Scientist: How does a nanobody grip a helical surface that mixes acidic side chains with histidines and small nonpolar patches? That is the problem posed by this TerB family tellurite resistance protein from Azospirillum.

The target sequence is: MANIDDTPNTASNIGPNEDEAQAVAAGCALLATVEDADPGTVRERLRALLSAANLPPDTLDEAARAFDGHTRHIQDDPTAGEADAMGLLRQVKGDVNAAKRTMETCRDAADGNGGLSPAQAAMARKLCESLNLSPTQFGL

The starting nanobody is: QVQLVETGGGLVQPGGSLRLSCTASGFTLEFGKTTWYRQAPGKQRELVAVIRGISGRTNYTDSVRGRFTISRDNTKNMVYLQMNSLKPEDTAVYYCNVNGGPSWGQGTQVTVSS

Structure prediction before any mutation:
Amino acid sequence: MANIDDTPNTASNIGPNEDEAQAVAAGCALLATVEDADPGTVRERLRALLSAANLPPDTLDEAARAFDGHTRHIQDDPTAGEADAMGLLRQVKGDVNAAKRTMETCRDAADGNGGLSPAQAAMARKLCESLNLSPTQFGL
Amino acid sequence: QVQLVETGGGLVQPGGSLRLSCTASGFTLEFGKTTWYRQAPGKQRELVAVIRGISGRTNYTDSVRGRFTISRDNTKNMVYLQMNSLKPEDTAVYYCNVNGGPSWGQGTQVTVSS
């Protein structure tokens, strides 16, 4: 069955890969700023996952900057920061395959060697709800 | 809940200029993607220009590249579209949108006519 990855890339910088990378960065920032989370570790895993997905270097760098910006925003103003990061996830909501990849990448970036913490799991369930995805699909 | 308001449209002659403004409440534009769309009567809405959140990276559809400039003022929570060298085919209602979300303003009419 064809999926969104089988579609030809556009020449435009407005392509879905940039939108998805930005959504992943926002989701990762939410998971990195809950109680007992380590933002540095989530950032390193995020970069590794996006590099393995063969994103262009510019898109990877922009996603890392977005992660850092959302993280600081959430730390400085948790209510506004969480709302703004959740709002960005809306970019992938209309494409179920992009939404699933976003959630998988965020879960994998946040997962330590022992799985997600209870606080991270609770936030991950909120991400699923925002994306119209079943948490069960992701072991939540 | 995001609410969007577009202003700055009007009637101009070919070759003229207009500056559109997009304001938002319920969202901080610095941390999202803001897109200008336009829709002419009887046609589908088309993307015009994008400014991305934290990076400020911009992009344009080919028909406006070099003539239109999207920009953002984070202190006012506003996004602008400077439209220069306007042509009759730029005639449309212009809308801004945040993060591909469901919220739309009423739009602002741009009419380019002799």

Colleague: All the structures and binding effects here are inferred by computation, not observed. Numbering is sequential along each chain, with no antibody scheme. Each variant is compared with its parent, the best design so far.

Scientist: In CDR3, Asn99 hydrogen-bonds to the backbone of target Gly87 and rests against Leu88. Before I order Asn99Trp, does it hurt binding?

Colleague: Yes, predicted binding suffers badly, and no reliable pose emerges. The bulky indole probably cannot fit where the small amide reaches the backbone.

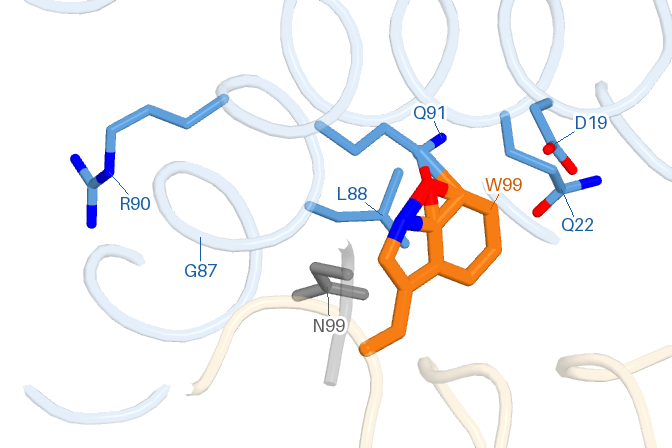
Asn99Trp near target Gly87, Leu88 and Gln91, with the old side chain gray, the new one orange and target residues blue. In every panel, a dashed line is a polar contact in that particular model; the text goes by what most predictions agree on, which may be fewer bonds.

Scientist: Phe31, in CDR1, lies against target His70 and His73. Can Phe31His be regarded as beneficial?

Colleague: No, it is predicted to be highly detrimental, leaving the pose uncertain. A smaller, more polar ring may cover those histidines poorly.

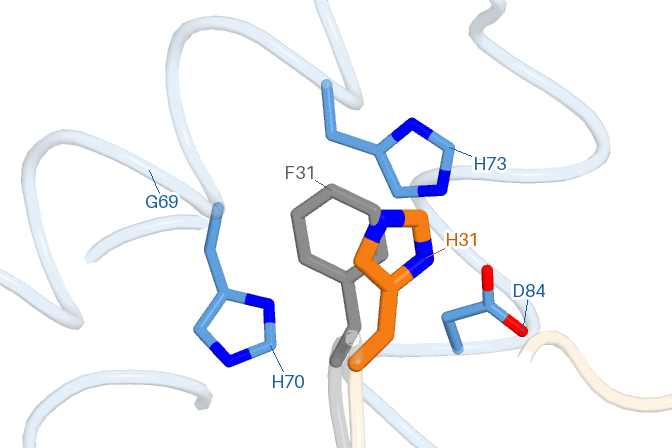
Phe31His overlaid on the parent's pose, near target His70 and His73.

Scientist: Assuming Phe31Ser were built, replacing that same histidine-facing ring, would it beat the parent?

Colleague: Probably not; it is expected to fall far short, with no dependable pose. Serine presumably offers too little packing surface.

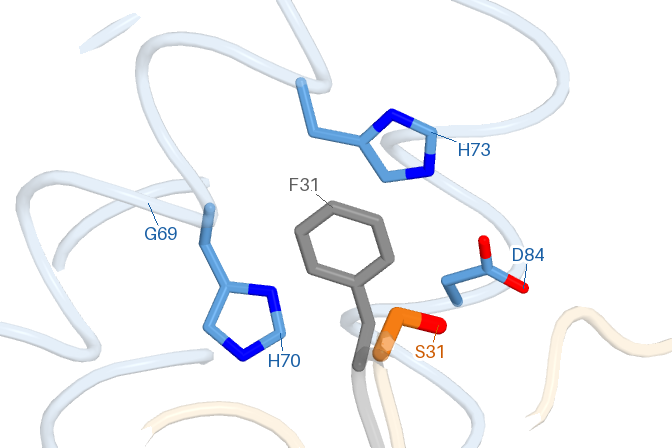
Phe31Ser overlaid on the parent's pose, near target His70 and His73.

Scientist: Ser55, in CDR2, hydrogen-bonds to target Glu62. With Ser55Arg, would the nanobody hold on more firmly?

Colleague: No, much less firmly in the prediction, and its placement becomes unclear. Arginine complements glutamate's charge, but may be too long here, and target Arg65 is nearby.

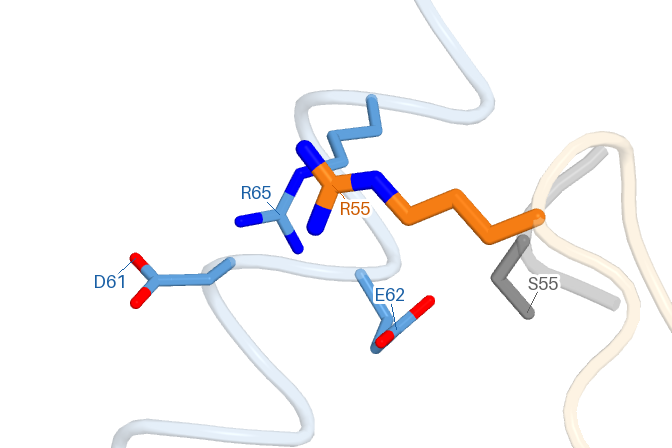
Ser55Arg overlaid on the parent's pose, near target Asp61, Glu62 and Arg65.

Scientist: Back at the ring against target His70 and His73, is binding preserved, improved or reduced following Phe31Tyr?

Colleague: Improved, by the prediction, so this becomes the parent. Tyrosine keeps both histidine contacts. Its hydroxyl may suit the polar surroundings, though no new hydrogen bond appears to explain the gain.

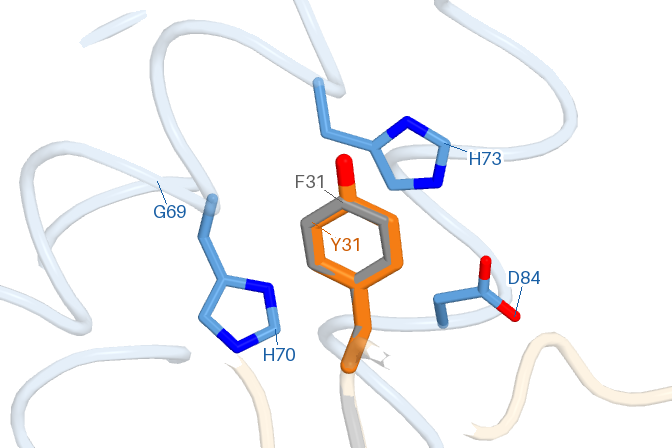
Phe31Tyr beside target His70, His73 and Asp84.

Scientist: Thr28 hydrogen-bonds to target Asp84 through both side chain and backbone, and framework Val50 contacts target Ile14. Before I order Thr28Gly with Val50Glu, does the pair hurt?

Colleague: Yes, modelled binding suffers severely, with no trustworthy pose. Glycine removes a hydroxyl and glutamate puts charge beside a hydrophobic residue; either or both could be responsible.

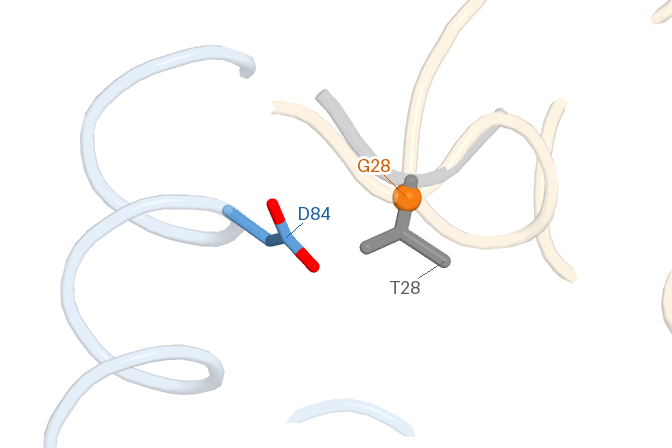
Thr28Gly, one of the two substitutions, beside target Asp84.

Scientist: Gly53, in CDR2, has no consistent target contact. Can Gly53Pro be considered beneficial?

Colleague: No, it is computed to be detrimental. The nanobody adopts a different pose, with proline against target Leu49 and Asp108. Proline restricts the backbone, so it may disfavor the original loop shape.

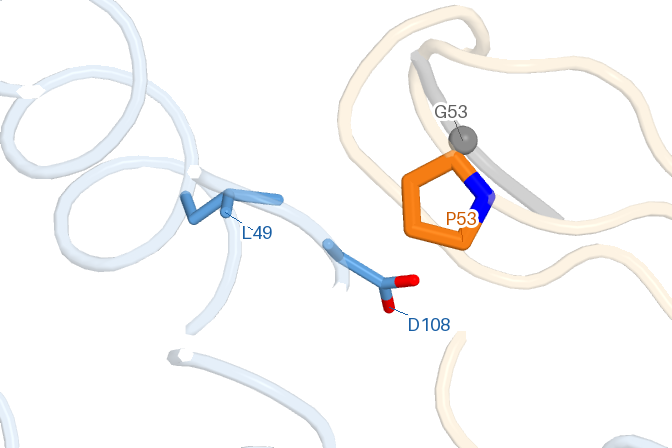
Gly53Pro near target Leu49 and Asp108, with the parent overlaid on the new pose.

Scientist: Neither Gly100 nor Gly101, in CDR3, steadily touches the target. Would a variant with Gly100Asn and Gly101Thr beat the parent?

Colleague: Most likely, yes, by a wide predicted margin, and both are carried forward. Asn100 hydrogen-bonds to target Asp19 and the backbone of Gln91, also packing against Gln91, while Thr101 makes no lasting contact. The nanobody's Phe27 gains target Gly87, and its Ile54 loses Ala66. The new hydrogen bonds are a plausible cause, but threonine could also help by stiffening the loop; neither substitution is isolated.

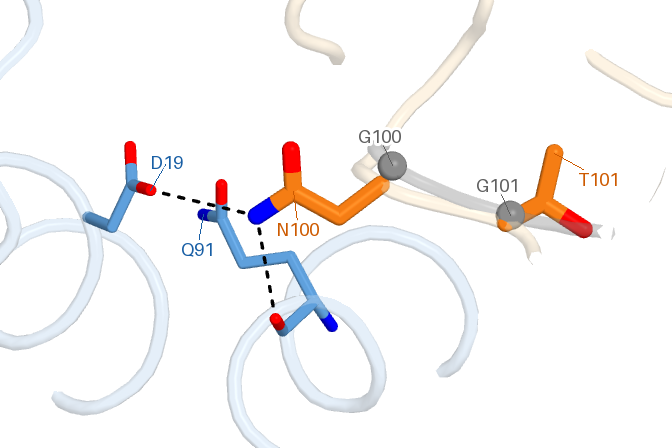
Gly100Asn and Gly101Thr near target Asp19 and Gln91.

Scientist: In this parent, Gly53 grazes target Gln22. Would Gly53Pro now give a firmer hold?

Colleague: No, a far weaker one is predicted. The pose shifts and proline meets target Leu88. Ile54 regains target Ala66 and Arg57 pairs with target Asp58, but Arg52 loses its salt bridge to target Asp19, and Phe27 and Asn99 stop packing on target Gly87. Both proline variants suggest this loop needs a backbone shape that proline cannot take.

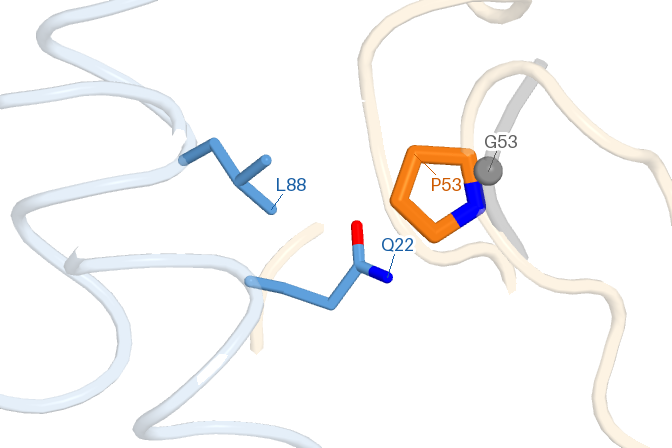
Gly53Pro near target Gln22 and Leu88.

Scientist: Gly32, in CDR1, only brushes target Leu88. Does Gly32Ala preserve, improve or reduce binding?

Colleague: It improves predicted binding and joins the parent. Alanine still just brushes Leu88. Ile54 recovers target Ala66, while Phe27 loses target Asp84 and Gly87, and Thr28 loses its backbone bond to Asp84. Those contacts don't explain the gain; perhaps the methyl steadies the loop.

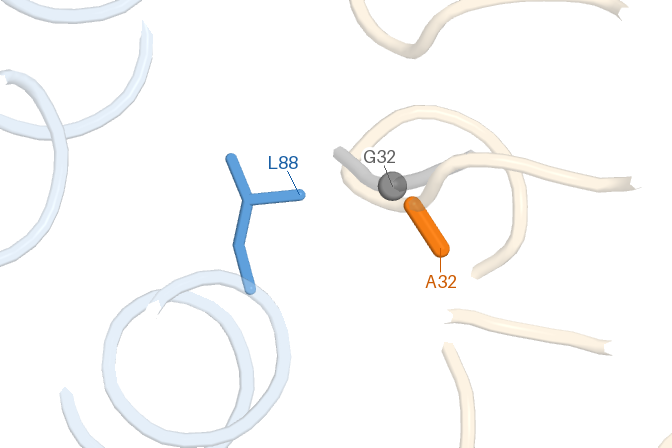
Gly32Ala beside target Leu88.

Scientist: Lys33 packs against target Asp19 and forms a salt bridge with it. Before Lys33His goes on the order sheet, does it hurt?

Colleague: Yes, greatly, according to the model. In a shifted pose, histidine touches target Gln22, Leu88 and Gln91, hydrogen-bonding to the last. The bonds from Ser55 to target Glu62 and from Asn100 to target Asp19 disappear. Shorter and mostly neutral, histidine probably cannot replace lysine's charge pairing.

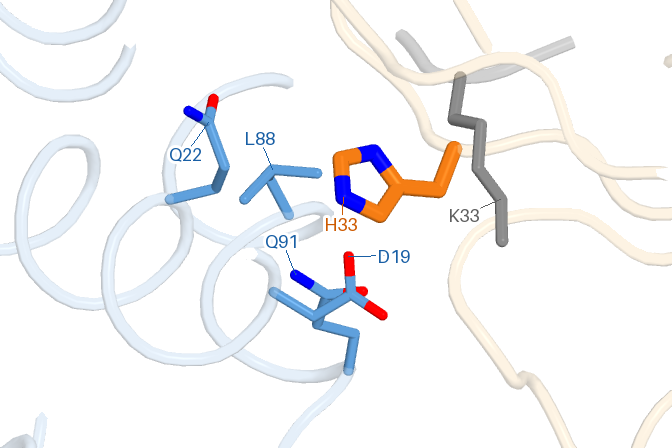
Lys33His among target Asp19, Gln22, Leu88 and Gln91.

Scientist: Arg57, in CDR2, now forms a salt bridge with target Glu18 and leans on Glu62. Is Arg57Tyr beneficial?

Colleague: No, it is predicted to be strongly detrimental. Tyrosine keeps the Glu62 contact, but the salt bridge goes and the pose moves. A positive charge seems valuable between these glutamates.

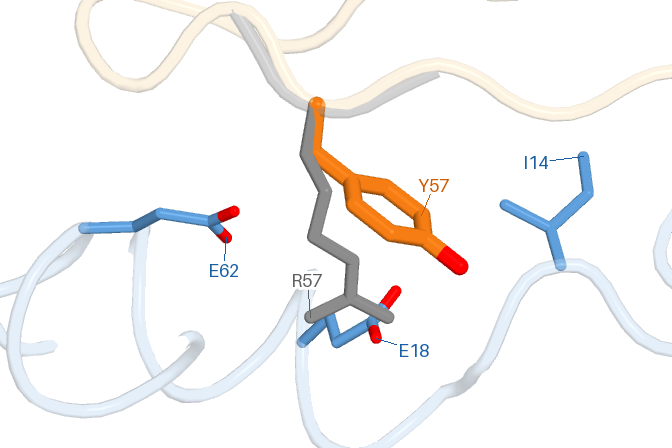
Arg57Tyr near target Ile14, Glu18 and Glu62, with the parent overlaid on the new pose.

Scientist: Tyr31 now lies against target His70, His73 and Asp84. If Tyr31Arg were built, would it beat the parent?

Colleague: Probably not; it is computed to fall far short, without a convincing pose. Arginine might pair with Asp84, but apparently cannot stand in for the ring.

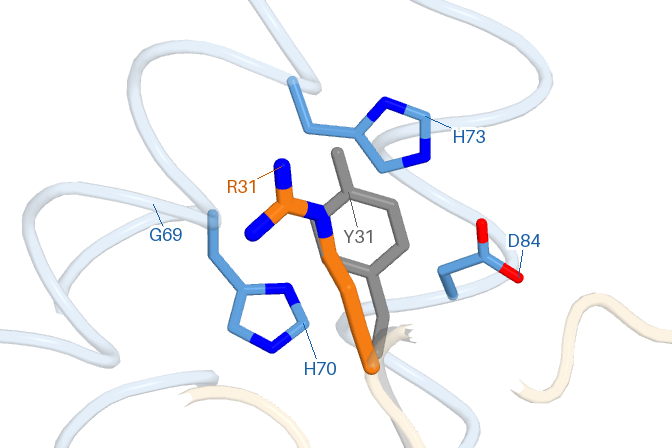
Tyr31Arg overlaid on the parent's pose, near target His70, His73 and Asp84.

Scientist: Phe27, in CDR1, no longer has a stable target contact. Would Phe27Val tighten the grip?

Colleague: No, the predicted hold is about as firm as before, so the parent stays. Valine skims target Asp84, Thr28 regains its backbone bond there, and framework Leu47 touches target Ile14. The ring at 27 seems dispensable in this parent.

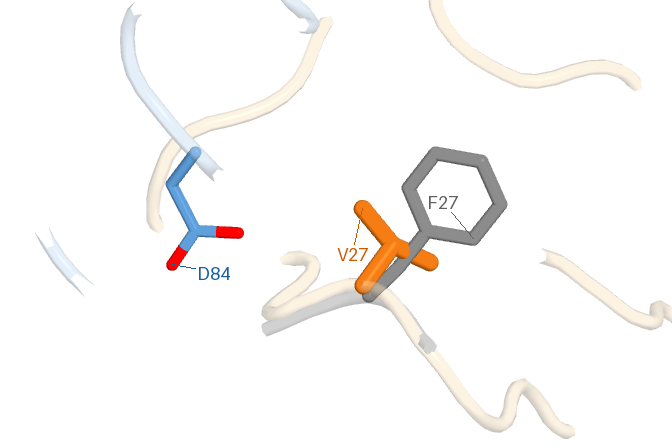
Phe27Val beside target Asp84.

Scientist: And Tyr31Asn, at the contact with target His70, His73 and Asp84: is binding preserved, improved or reduced?

Colleague: Sharply reduced in the prediction, with no settled pose. As with histidine, serine and arginine, the likely problem is losing the broad six-membered ring that phenylalanine and tyrosine share.

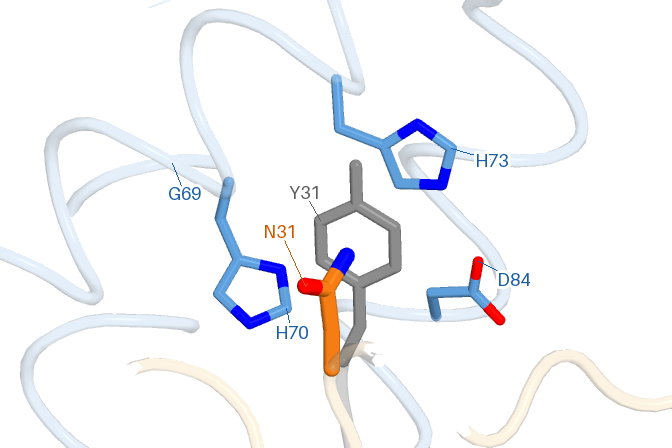
Tyr31Asn overlaid on the parent's pose, near target His70, His73 and Asp84.

Scientist: Ala32 makes only glancing contact with target Leu88. Before I order Ala32Val, does it hurt?

Colleague: Yes, predicted binding suffers heavily, and the pose cannot be assigned. There appears to be room for a methyl but not for a branched side chain.

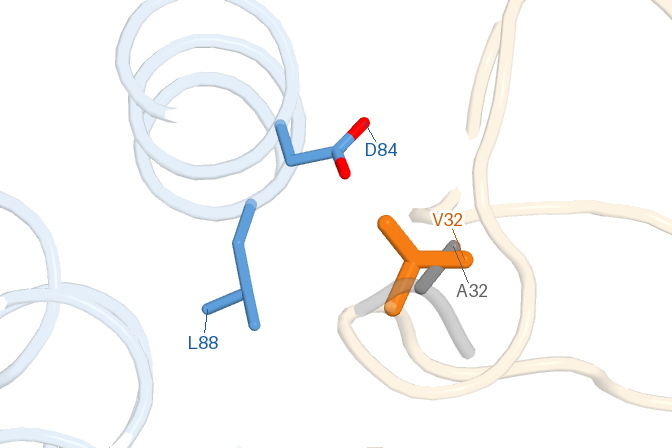
Ala32Val near target Asp84 and Leu88.

Scientist: Phe27 has no regular target contact, while Ile54 rests on target Ala66, Gly69 and His70. Are Phe27Tyr and Ile54Tyr together beneficial?

Colleague: No, they are predicted to be very detrimental. Tyr27 stays disengaged. Tyr54 keeps isoleucine's contacts and hydrogen-bonds to the side chain and backbone of target His70, but the pose shifts: Tyr31 loses His70, and Lys33 stops packing on target Asp19. Tyr54 may displace Tyr31, although the two substitutions cannot be separated.

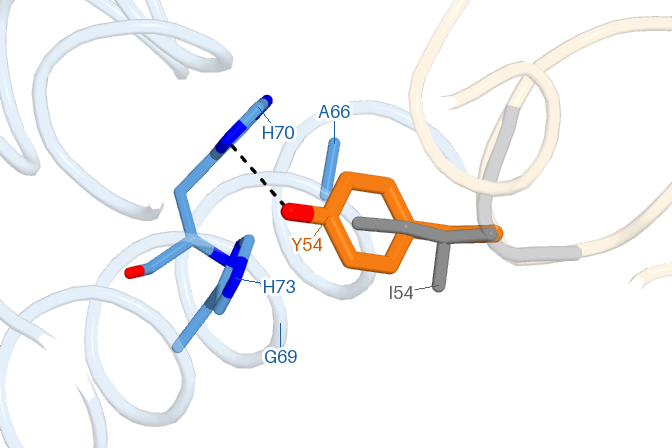
Ile54Tyr near target Ala66, Gly69, His70 and His73, with the parent overlaid on the new pose.

Scientist: Which design comes out best overall?

Colleague: The one carrying Phe31Tyr, Gly32Ala, Gly100Asn and Gly101Thr. It is predicted to bind far better than the starting nanobody, with a confidently modelled interface.

Its sequence is: QVQLVETGGGLVQPGGSLRLSCTASGFTLEYAKTTWYRQAPGKQRELVAVIRGISGRTNYTDSVRGRFTISRDNTKNMVYLQMNSLKPEDTAVYYCNVNNTPSWGQGTQVTVSS

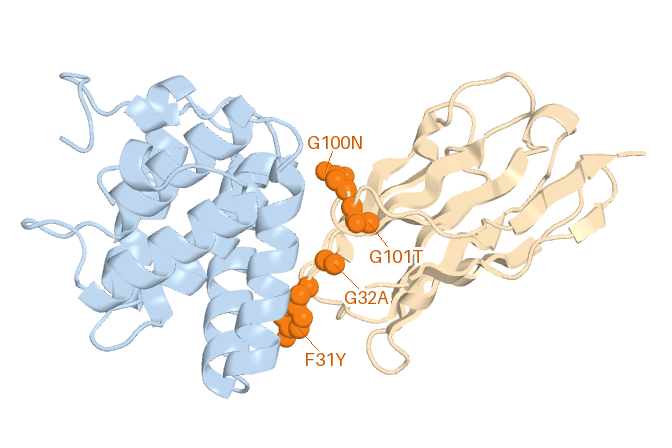
The final complex, with the target pale blue, the nanobody pale orange and side chains that differ from the start as orange spheres.

Scientist: So what does this target want from a binder?

Colleague: The predictions favor a six-membered aromatic ring at binder position 31, preferably tyrosine, against target His70 and His73, with alanine next door at 32. They favor positive charges facing target Glu18 and Asp19, supplied by Lys33, Arg52 and Arg57, though Arg52 is never varied.

Compact polar side chains supply the hydrogen bonds: Thr28 to target Asp84, Ser55 to Glu62, Asn99 to the Gly87 backbone, and Asn100, introduced with Thr101, to Asp19 and Gln91. The binder's Ile54 covers the target helix around Ala66 and Gly69, while position 27 tolerates valine.

The predictions argue against added bulk at 32, 55 and 99, proline at 53, and giving up the ring at 31 or the charges at 33 and 57. New contacts are a poor trade when they come with disruption of this arrangement.